# Substitutions in an antibody Fv modelled against BarA

The target was the hybrid sensory histidine kinase BarA from Methanothrix, in a sequence that may represent a single domain. Its binding site was a surface of helices and loops, with hydrophobic side chains set among many acidic ones.

Target sequence: MPTRSKLNILLAEDNPVNQMTALIILKKLGYRADTANNGHEVLLALEDHPYDLVLMDIQMPEMDGIEATKIIRKRWPQGPKIIVVTAFDPEICRDLCYEVGADDFLNKPVKPEELDAAIERSMGEVFKAVS

Starting antibody Fv: VH: QITLKESGPTLVKPTQTLTLTCTVSGFSLTKYAVHWIRQPPGKALEWLGVISYSGKTFYNAAFMSRLTITKDNSKNQVVLTMNNMDPVDTATYYCARRSYGGLSLGYWGQGTLVTVSS VL: DIQMTQSPSSLSASVGDRVTITCKASQDIGFLLAWYQQKPGKAPKLLIYDRNKLQTGVPDRFSGSGYGTDFTFTISSLQPEDIATYFCQQMTGNRWTFGQGTKLEIK

A model of the two together, with the target as the first chain:
Amino acid sequence: MPTRSKLNILLAEDNPVNQMTALIILKKLGYRADTANNGHEVLLALEDHPYDLVLMDIQMPEMDGIEATKIIRKRWPQGPKIIVVTAFDPEICRDLCYEVGADDFLNKPVKPEELDAAIERSMGEVFKAVS
Amino acid sequence: QITLKESGPTLVKPTQTLTLTCTVSGFSLTKYAVHWIRQPPGKALEWLGVISYSGKTFYNAAFMSRLTITKDNSKNQVVLTMNNMDPVDTATYYCARRSYGGLSLGYWGQGTLVTVSS
Amino acid sequence: DIQMTQSPSSLSASVGDRVTITCKASQDIGFLLAWYQQKPGKAPKLLIYDRNKLQTGVPDRFSGSGYGTDFTFTISSLQPEDIATYFCQQMTGNRWTFGQGTKLEIK
């Protein structure tokens, strides 16, 4: 069932090379994504367009991914699923990510199979609703 | 209410092992890491190490060979053990926890002064 | 390990003055920089986290800026209760490294 292309995914990543790499991985897995370069752009995108999933990098200029996640959960309590993608060691930041309202967590460098598994874990109910 | 409190000896002889206990309240050690920091009198803060929610430890390399951090989740206790104490290790020792929503240390114990002398 | 160098090591200023303290990291730490205030005999108090975010309950005369390696802490109008030592701290690489501190006195 080709429901992957129907998901509205927002990729928040400030580094252009990392952003393009992530878009290529998503496309190969059958997904599409819009992009945001910092937390402010994530918030603007959510105001203009509903998303099913945000792939949120923590380290971004202007507004970081932790602050963006806090704001999203306050403004849209039933809003998108949020998967944090970060270079931080899981022992250091996993509980922080969940504390602020992330639904899942991935460590960089992101492998395609791990990304796909995380999306499927987070999107199980949304996959059913979209179909 | 989140609190941390250091306890243990205030005087240790050179070569002895220091054991300090941080007793926490208002949060679970299965959910939050606890850090140890020290400050020699009149000098800078020195981060010693951290024990994570799962019990994994990360240490300042300068202290790694003689420093151990352990915890007992059910007793709400984090224990610092430092071997082979020397007069230069005289300091106030703190335990601390990160703030809600960040990695910075927003909750600190009052600290305990440990003097190392013969 | 990442070294954090604060400047100046001490300073004196008058009430109402703008005070600036800098902190330089030996390598890129992104936004992961905090500022602490410590009064004699007390534990450090977190003022600024993630380089520029004000901790709850901290007056807005305190601010921070920077990214990467160069960071600035500012008190816009110095108050008598701001006498303290100020520390920066970085939090990358599973390490929490402090700067050496800046002792602030009022003339």
């Amino acid at each position: 069932m080709p429901t992957r292309s129907k998901l509205n995914i927002l990729l928040a990543e400030d580094n252009p090379v990392n952003q393009m790499t992530a878009l290529i991985i998503l496309k190969k897995l059958g997904y599409r994504a819009d992009t945001a370069n910092n937390g402010h752009e994530v918030l603007l995108a959510l105001e203009d367009h509903p998303y099913d999933l945000v792939l949120m990098d923590i380290q971004m200029p202007e507004m970081d991914g932790i602050e963006a996640t806090k704001i999203i959960r306050k403004r849209w309590p039933q809003g998108p699923k949020i998967i944090v993608v970060t270079a931080f060691d899981p022992e250091i930041c996993r509980d922080l990510c969940y504390e602020v309202g992330a639904d899942d967590f991935l460590n960089k460098p992101v492998k395609p199979e791990e990304l796909d598994a995380a999306i499927e874990r987070s999107m199980g109910e949304v996959f059913k609703a979209v179909s | 209410q989140i609190t941390l409190k250091e306890s243990g000896p205030t005087l240790v002889k050179p070569t002895q092992t220091l054991t300090l206990t941080c007793t926490v309240s208002g949060f679970s050690l299965t959910k939050y890491a606890v850090h140890w920091i020290r400050q020699p009198p009149g000098k800078a803060l020195e981060w010693l190490g951290v024990i994570s929610y799962s019990g994994k430890t990360f240490y300042n390399a300068a202290f790694m060979s003689r420093l151990t951090i352990t915890k007992d989740n059910s007793k709400n206790q984090v224990v610092l053990t430092m071997n082979n104490m020397d007069p230069v290790d005289t300091a106030t020792y703190y335990c601390a926890r990160r703030s809600y929503g960040g990695l910075s240390l927003g909750y600190w114990g009052q600290g305990t002064l440990v003097t190392v002398s013969s | 390990d990442i070294q954090m160098t604060q400047s100046p090591s001490s300073l004196s200023a008058s009430v109402g003055d703008r005070v600036t303290i800098t902190c330089k990291a030996s390598q890129d730490i992104g936004f992961l920089l905090a500022w602490y205030q410590q009064k004699p005999g007390k534990a450090p108090k977190l003022l600024i986290y993630d380089r520029n975010k004000l901790q709850t309950g901290v007056p807005d005369r305190f601010s921070g800026s920077g990214y990467g390696t160069d960071f600035t802490f500012t008190i816009s109008s110095l108050q008598p209760e701001d006498i303290a030592t100020y520390f920066c701290q970085q939090m990358t690489g599973n390490r929490w490294t402090f700067g050496q501190g800046t002792k602030l006195e009022i003339k």

All structures and outcomes described here came from computational predictions of the interface, and none was measured. Residues are numbered sequentially along each chain, not by an antibody numbering scheme.

In the starting model, the heavy chain covered a helical stretch of the target containing E91, I92, D95, L96 and E99. The light chain lay mainly against target I58, Q59, P61 and D64, and both chains reached target F88.

1. The first step, heavy-chain A33L + light-chain G30S, was predicted to boost binding over the starting design. In CDR-H1, A33 had made no steady contact, whereas the longer leucine rested against target I92, a natural pairing of two branched hydrophobic side chains. In CDR-L1, G30 had only grazed target Q59, and serine formed a hydrogen bond to it. Either contact could have helped, and this step did not separate them. Both substitutions were carried forward.

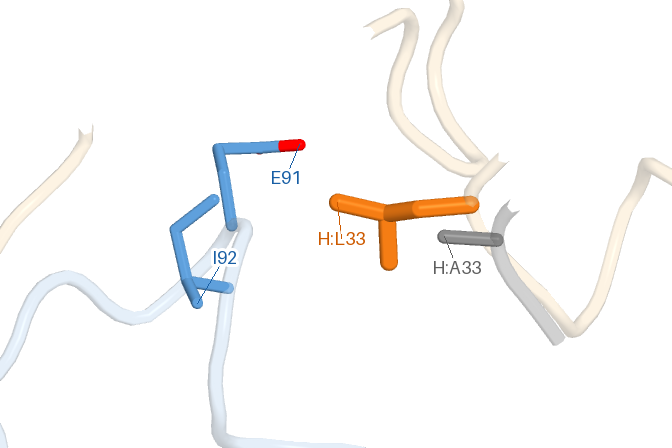
Heavy-chain A33L is shown beside target E91 and I92, with the old side chain in gray, the new one in orange and the target residues in blue. Only one of the repeated predictions is pictured each time, with dashes for its possible hydrogen bonds; the discussion ignores those that don't recur across predictions.

2. With heavy-chain R98Y + light-chain N94H, the modelled interaction became far weaker than in the best design so far. R98, in CDR-H3, had formed salt bridges with target D95 and E99 while lying against L96, and N94, in CDR-L3, had touched target I92. Neither new residue could be placed with confidence, so their contacts were unknown. Removing a positive charge from an acidic patch was a plausible cause, although the histidine may have contributed. The pair was discarded.

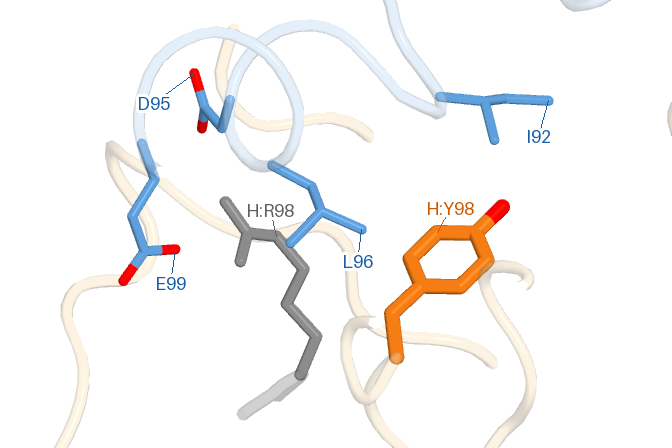
Heavy-chain R98Y is shown with target I92, D95, L96 and E99.

3. Heavy-chain Y53F + light-chain N94L was predicted to diminish binding greatly. In CDR-H2, Y53 had leaned on target E91 and D95, but phenylalanine, which lacks the hydroxyl, kept only D95. Light-chain L94 still met target I92 and also pressed against D89, placing a nonpolar group beside a carboxylate. Elsewhere, heavy-chain K56 lost contact with target E91, and light-chain S30 lost its hydrogen bond to target Q59. Both substitutions removed polar groups near acidic residues, which may explain the decline, and neither was kept.

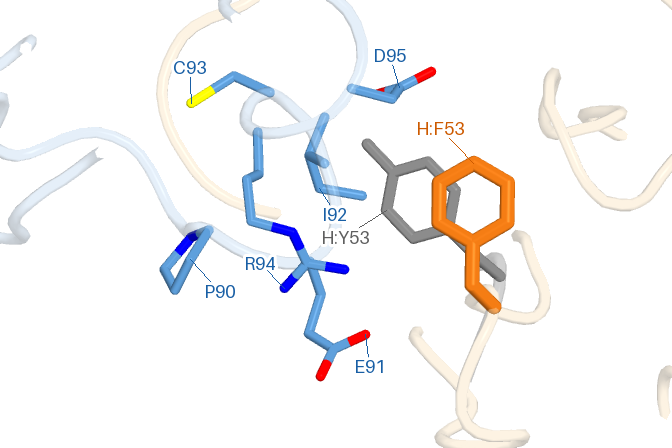
Heavy-chain Y53F is shown against the target stretch from P90 to D95.

4. Heavy-chain G101W + light-chain M91I made the modelled interaction weaker. The backbone of G101, in CDR-H3, had hydrogen-bonded to target K70 and E99, and tryptophan traded those bonds for packing against K70 and V100. In CDR-L3, isoleucine settled against target F88, which methionine had scarcely reached. Light-chain N94 and W96 gained contacts, while heavy-chain Y53 and light-chain S30 gave some up. The added packing apparently could not repay the lost hydrogen bonds, though the cost could not be assigned to one substitution. The best design so far was unchanged.

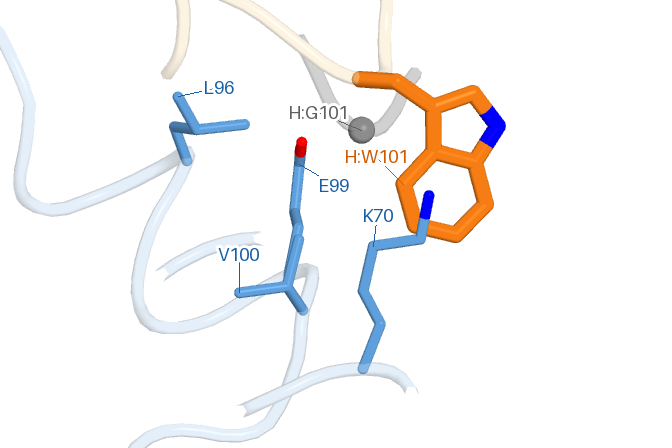
Heavy-chain G101W is shown among target K70, L96, E99 and V100.

5. Heavy-chain Y100K left predicted binding about the same. This CDR-H3 position lay against target E99 as either tyrosine or lysine. A positive charge beside a glutamate might look attractive, but no salt bridge appeared in the model. The light-chain contacts from S30 to target Q59 and from N94 to target I92 disappeared without an evident penalty, suggesting that neither was essential. Tyrosine was retained.

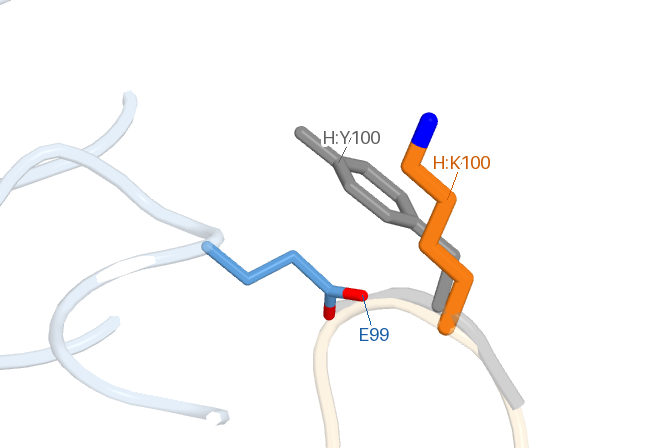
Heavy-chain Y100K is shown next to target E99.

6. After light-chain L32Y, the modelled interaction was essentially unchanged. In CDR-L1, leucine had rested on target F88, and the larger tyrosine reached both F88 and Q59. At the same time, light-chain S30 lost its hydrogen bond to Q59, light-chain F31 parted from target I58, and heavy-chain Y53 parted from target D95. The gain and the losses may have cancelled, which is a reason to inspect the whole interface after enlarging a side chain. Leucine stayed.

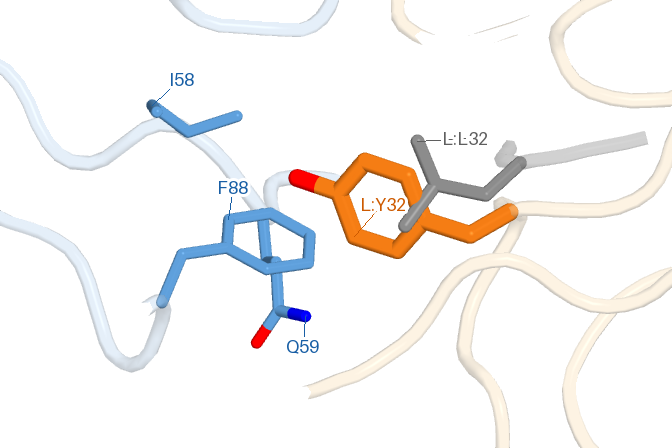
Light-chain L32Y is shown with target I58, Q59 and F88.

7. Heavy-chain Y100H + light-chain N94L was predicted to diminish binding. Histidine kept the contact with target E99 and added a hydrogen bond to it. Leucine again lay against target D89 as well as I92, and heavy-chain F58 lost its own contact with I92. Because heavy-chain position 100 had tolerated lysine, and N94L had also been part of the decline in step 3, leucine beside the aspartate was the likelier cause, although it was not tested alone. Both substitutions were dropped.

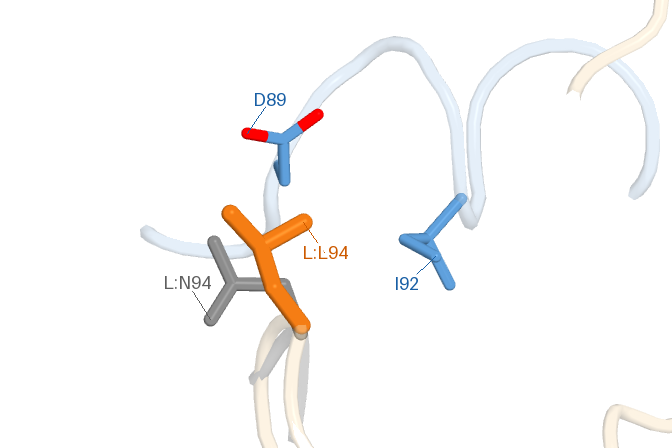
Light-chain N94L is shown beside target D89 and I92.

8. With heavy-chain L33G, the modelled interaction got weaker. Glycine had no side chain to replace the packing of leucine against target I92, and light-chain N94 also lost touch with that residue. A new hydrogen bond from heavy-chain Y100 to the backbone of target E99 did not make up the difference. This single substitution supported the idea that covering I92 had helped in step 1, though glycine may also have loosened CDR-H1. L33 was kept.

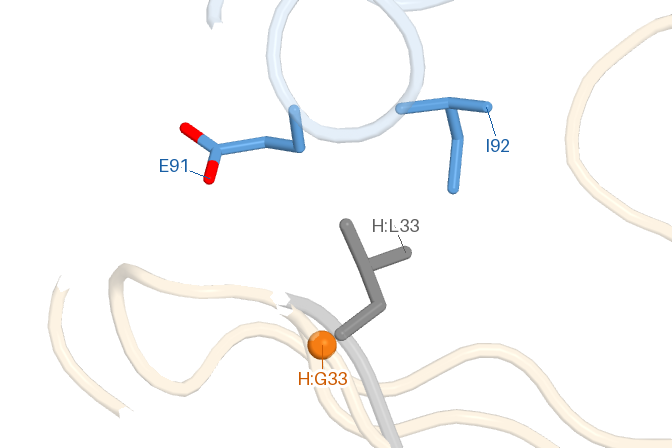
Heavy-chain L33G is shown near target E91 and I92.

9. Heavy-chain G102S was predicted to boost binding greatly. Both glycine and serine at this CDR-H3 position only brushed target L96, and the other change was the loss of the hydrogen bond from light-chain S30 to target Q59. The contacts therefore did not explain the gain. Serine allows fewer backbone conformations than glycine and might have steadied the loop, but that remained conjecture. G102S became part of the best design so far.

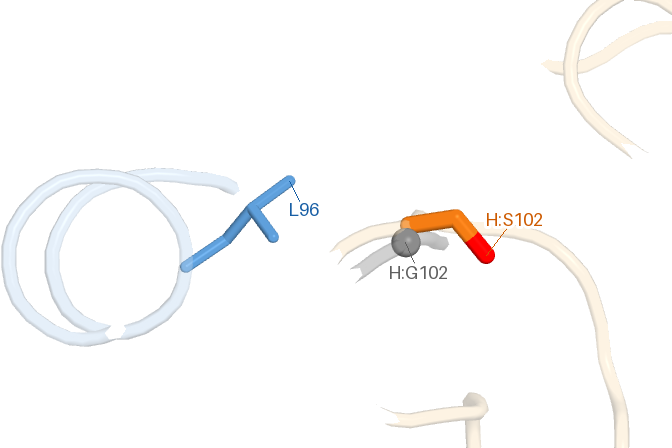
Heavy-chain G102S is shown with target L96.

10. Light-chain F31N weakened the modelled interaction. The phenylalanine ring in CDR-L1 had spread across target I58, Q59 and D64, whereas asparagine contacted only D64, to which it hydrogen-bonded. Light-chain K53 also lost its salt bridges with target D64 and E67, while light-chain Y67 gained a hydrogen bond to the backbone of target M60. The new hydrogen bonds seemed a poor exchange for broad aromatic packing and paired charges, and F31 remained.

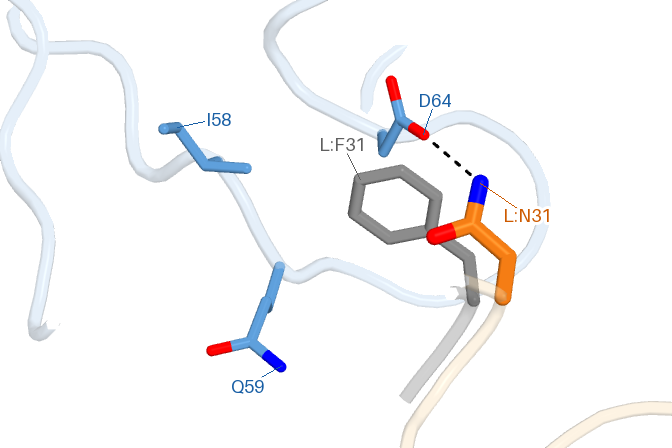
Light-chain F31N is shown alongside target I58, Q59 and D64.

11. With heavy-chain S99R + light-chain T92N, the modelled interaction grew stronger. In CDR-L3, threonine had made only glancing contact with target Q59 and F88, but the asparagine amide hydrogen-bonded to Q59. Nearby, light-chain N94 gained a hydrogen bond to target D89, while heavy-chain F58 lost contact with D89. In CDR-H3, S99 had hardly reached target E99, and arginine placed a positive charge near target K70, which would ordinarily be unfavorable. The light-chain hydrogen bonds offered the readier explanation, but neither substitution was isolated. Both were carried forward.

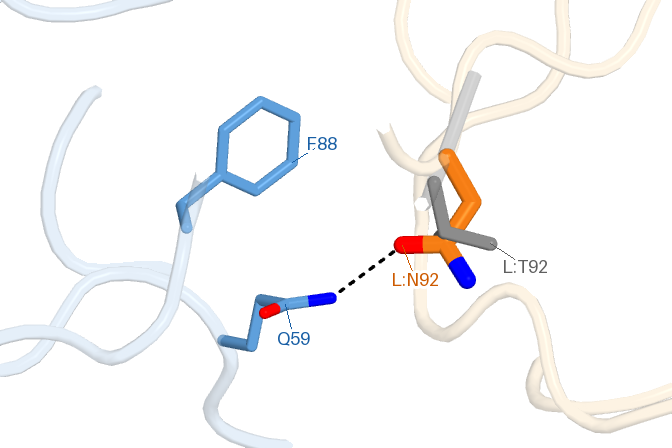
Light-chain T92N is shown with target Q59 and F88.

12. Heavy-chain K31R + Y100G made no appreciable difference to predicted binding. In CDR-H1, lysine and arginine alike only skimmed target D95. Glycine gave up most of the contact that Y100 had made with target E99. Together with step 5, this suggested that the tyrosine ring contributed little despite lying at the interface. The pair was not adopted.

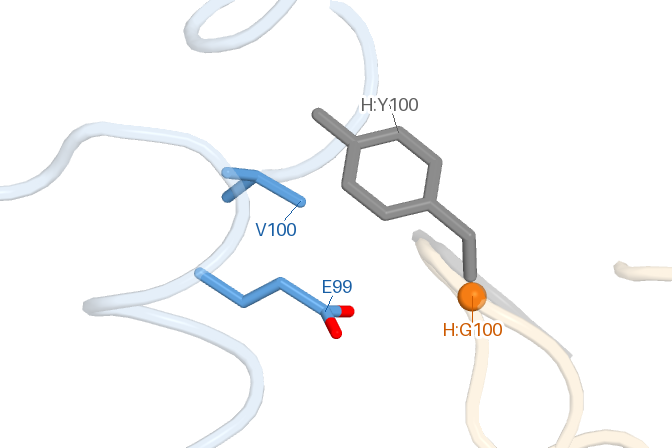
Heavy-chain Y100G is shown beside target E99 and V100.

13. Heavy-chain G101I was predicted to diminish binding. Isoleucine packed against target K70 and V100 and preserved the backbone hydrogen bond to E99, but the one to K70 was lost. Among other shifts, heavy-chain F58 and light-chain F31 gained packing, while heavy-chain Y53 left target D95 and light-chain N94 lost its bond to target D89. As in step 4, a bulky residue here came at the expense of backbone bonding, so glycine probably let the loop sit in a way that larger residues could not. G101 stayed.

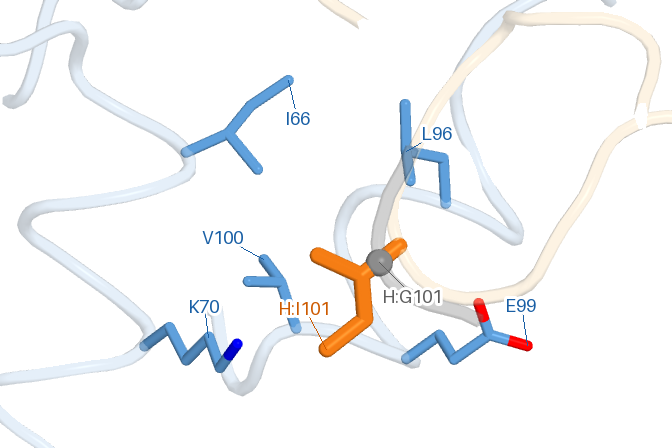
Heavy-chain G101I is shown among target I66, K70, L96, E99 and V100.

14. Heavy-chain L33A + R98F left the modelled interaction far weaker. Alanine no longer reached target I92, and light-chain N94 lost that contact too. R98 had been lying against target L96 and forming a salt bridge with E99, whereas phenylalanine made only marginal contact with D95, L96 and E99. Step 8 suggested that shortening L33 carried a cost, and step 2 had also paired an aromatic residue at position 98 with a large decline. Both substitutions may thus have contributed, and neither was kept.

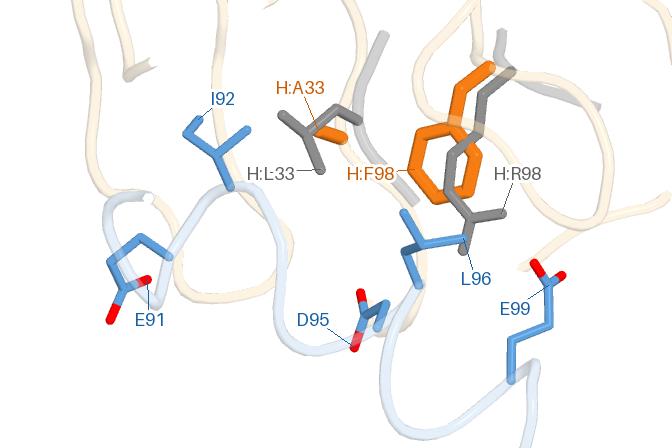
Heavy-chain L33A + R98F is shown with target E91, I92, D95, L96 and E99.

The best design overall was the one from step 11, carrying heavy-chain A33L + S99R + G102S and light-chain G30S + T92N. Its predicted binding was far stronger than that of the starting design, and its interface was modelled with confidence.

Final antibody Fv: VH: QITLKESGPTLVKPTQTLTLTCTVSGFSLTKYLVHWIRQPPGKALEWLGVISYSGKTFYNAAFMSRLTITKDNSKNQVVLTMNNMDPVDTATYYCARRRYGSLSLGYWGQGTLVTVSS VL: DIQMTQSPSSLSASVGDRVTITCKASQDISFLLAWYQQKPGKAPKLLIYDRNKLQTGVPDRFSGSGYGTDFTFTISSLQPEDIATYFCQQMNGNRWTFGQGTKLEIK

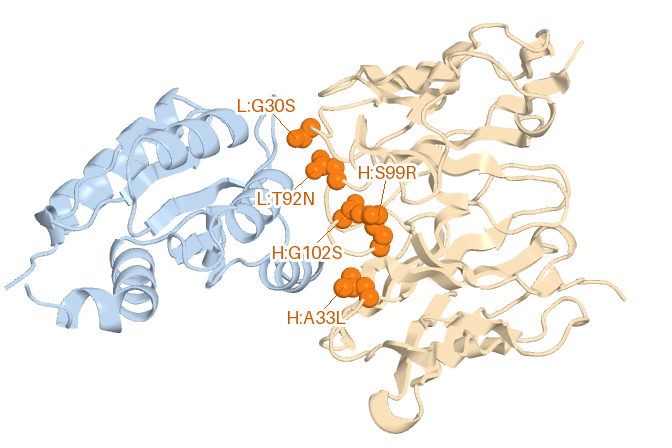
The whole final complex is shown with the target in pale blue, the binder in pale orange and the side chains that differ from the start as orange spheres.

On the heavy chain, the predictions favored leucine at position 33 to cover target I92, and arginine at 98 to lie against target L96 and pair with E99. They favored glycine at 101, whose backbone bonded to target K70 and E99, and serine at 102, whose large benefit had no clear structural explanation. Position 100 was comparatively permissive. In CDR-H2, the hydroxyl-bearing S52, Y53 and S54 supplied hydrogen bonds to target E91 and R94, though their individual value was not established.

On the light chain, the predictions favored an aromatic ring at position 31 across target I58, Q59 and D64, with the positive K53 paired to target D64 and E67. More tentatively, they favored asparagines at 92 and 94 to hydrogen-bond with target Q59 and D89.

The predictions argued against bulk at heavy-chain 101, a very small residue at heavy-chain 33 and a small polar replacement for light-chain F31. On the evidence of paired substitutions only, they also disfavored aromatic replacements for heavy-chain R98, phenylalanine at heavy-chain 53 and leucine at light-chain 94. Overall, they favored covering the hydrophobic residues of this site while preserving the salt bridges and backbone hydrogen bonds around them.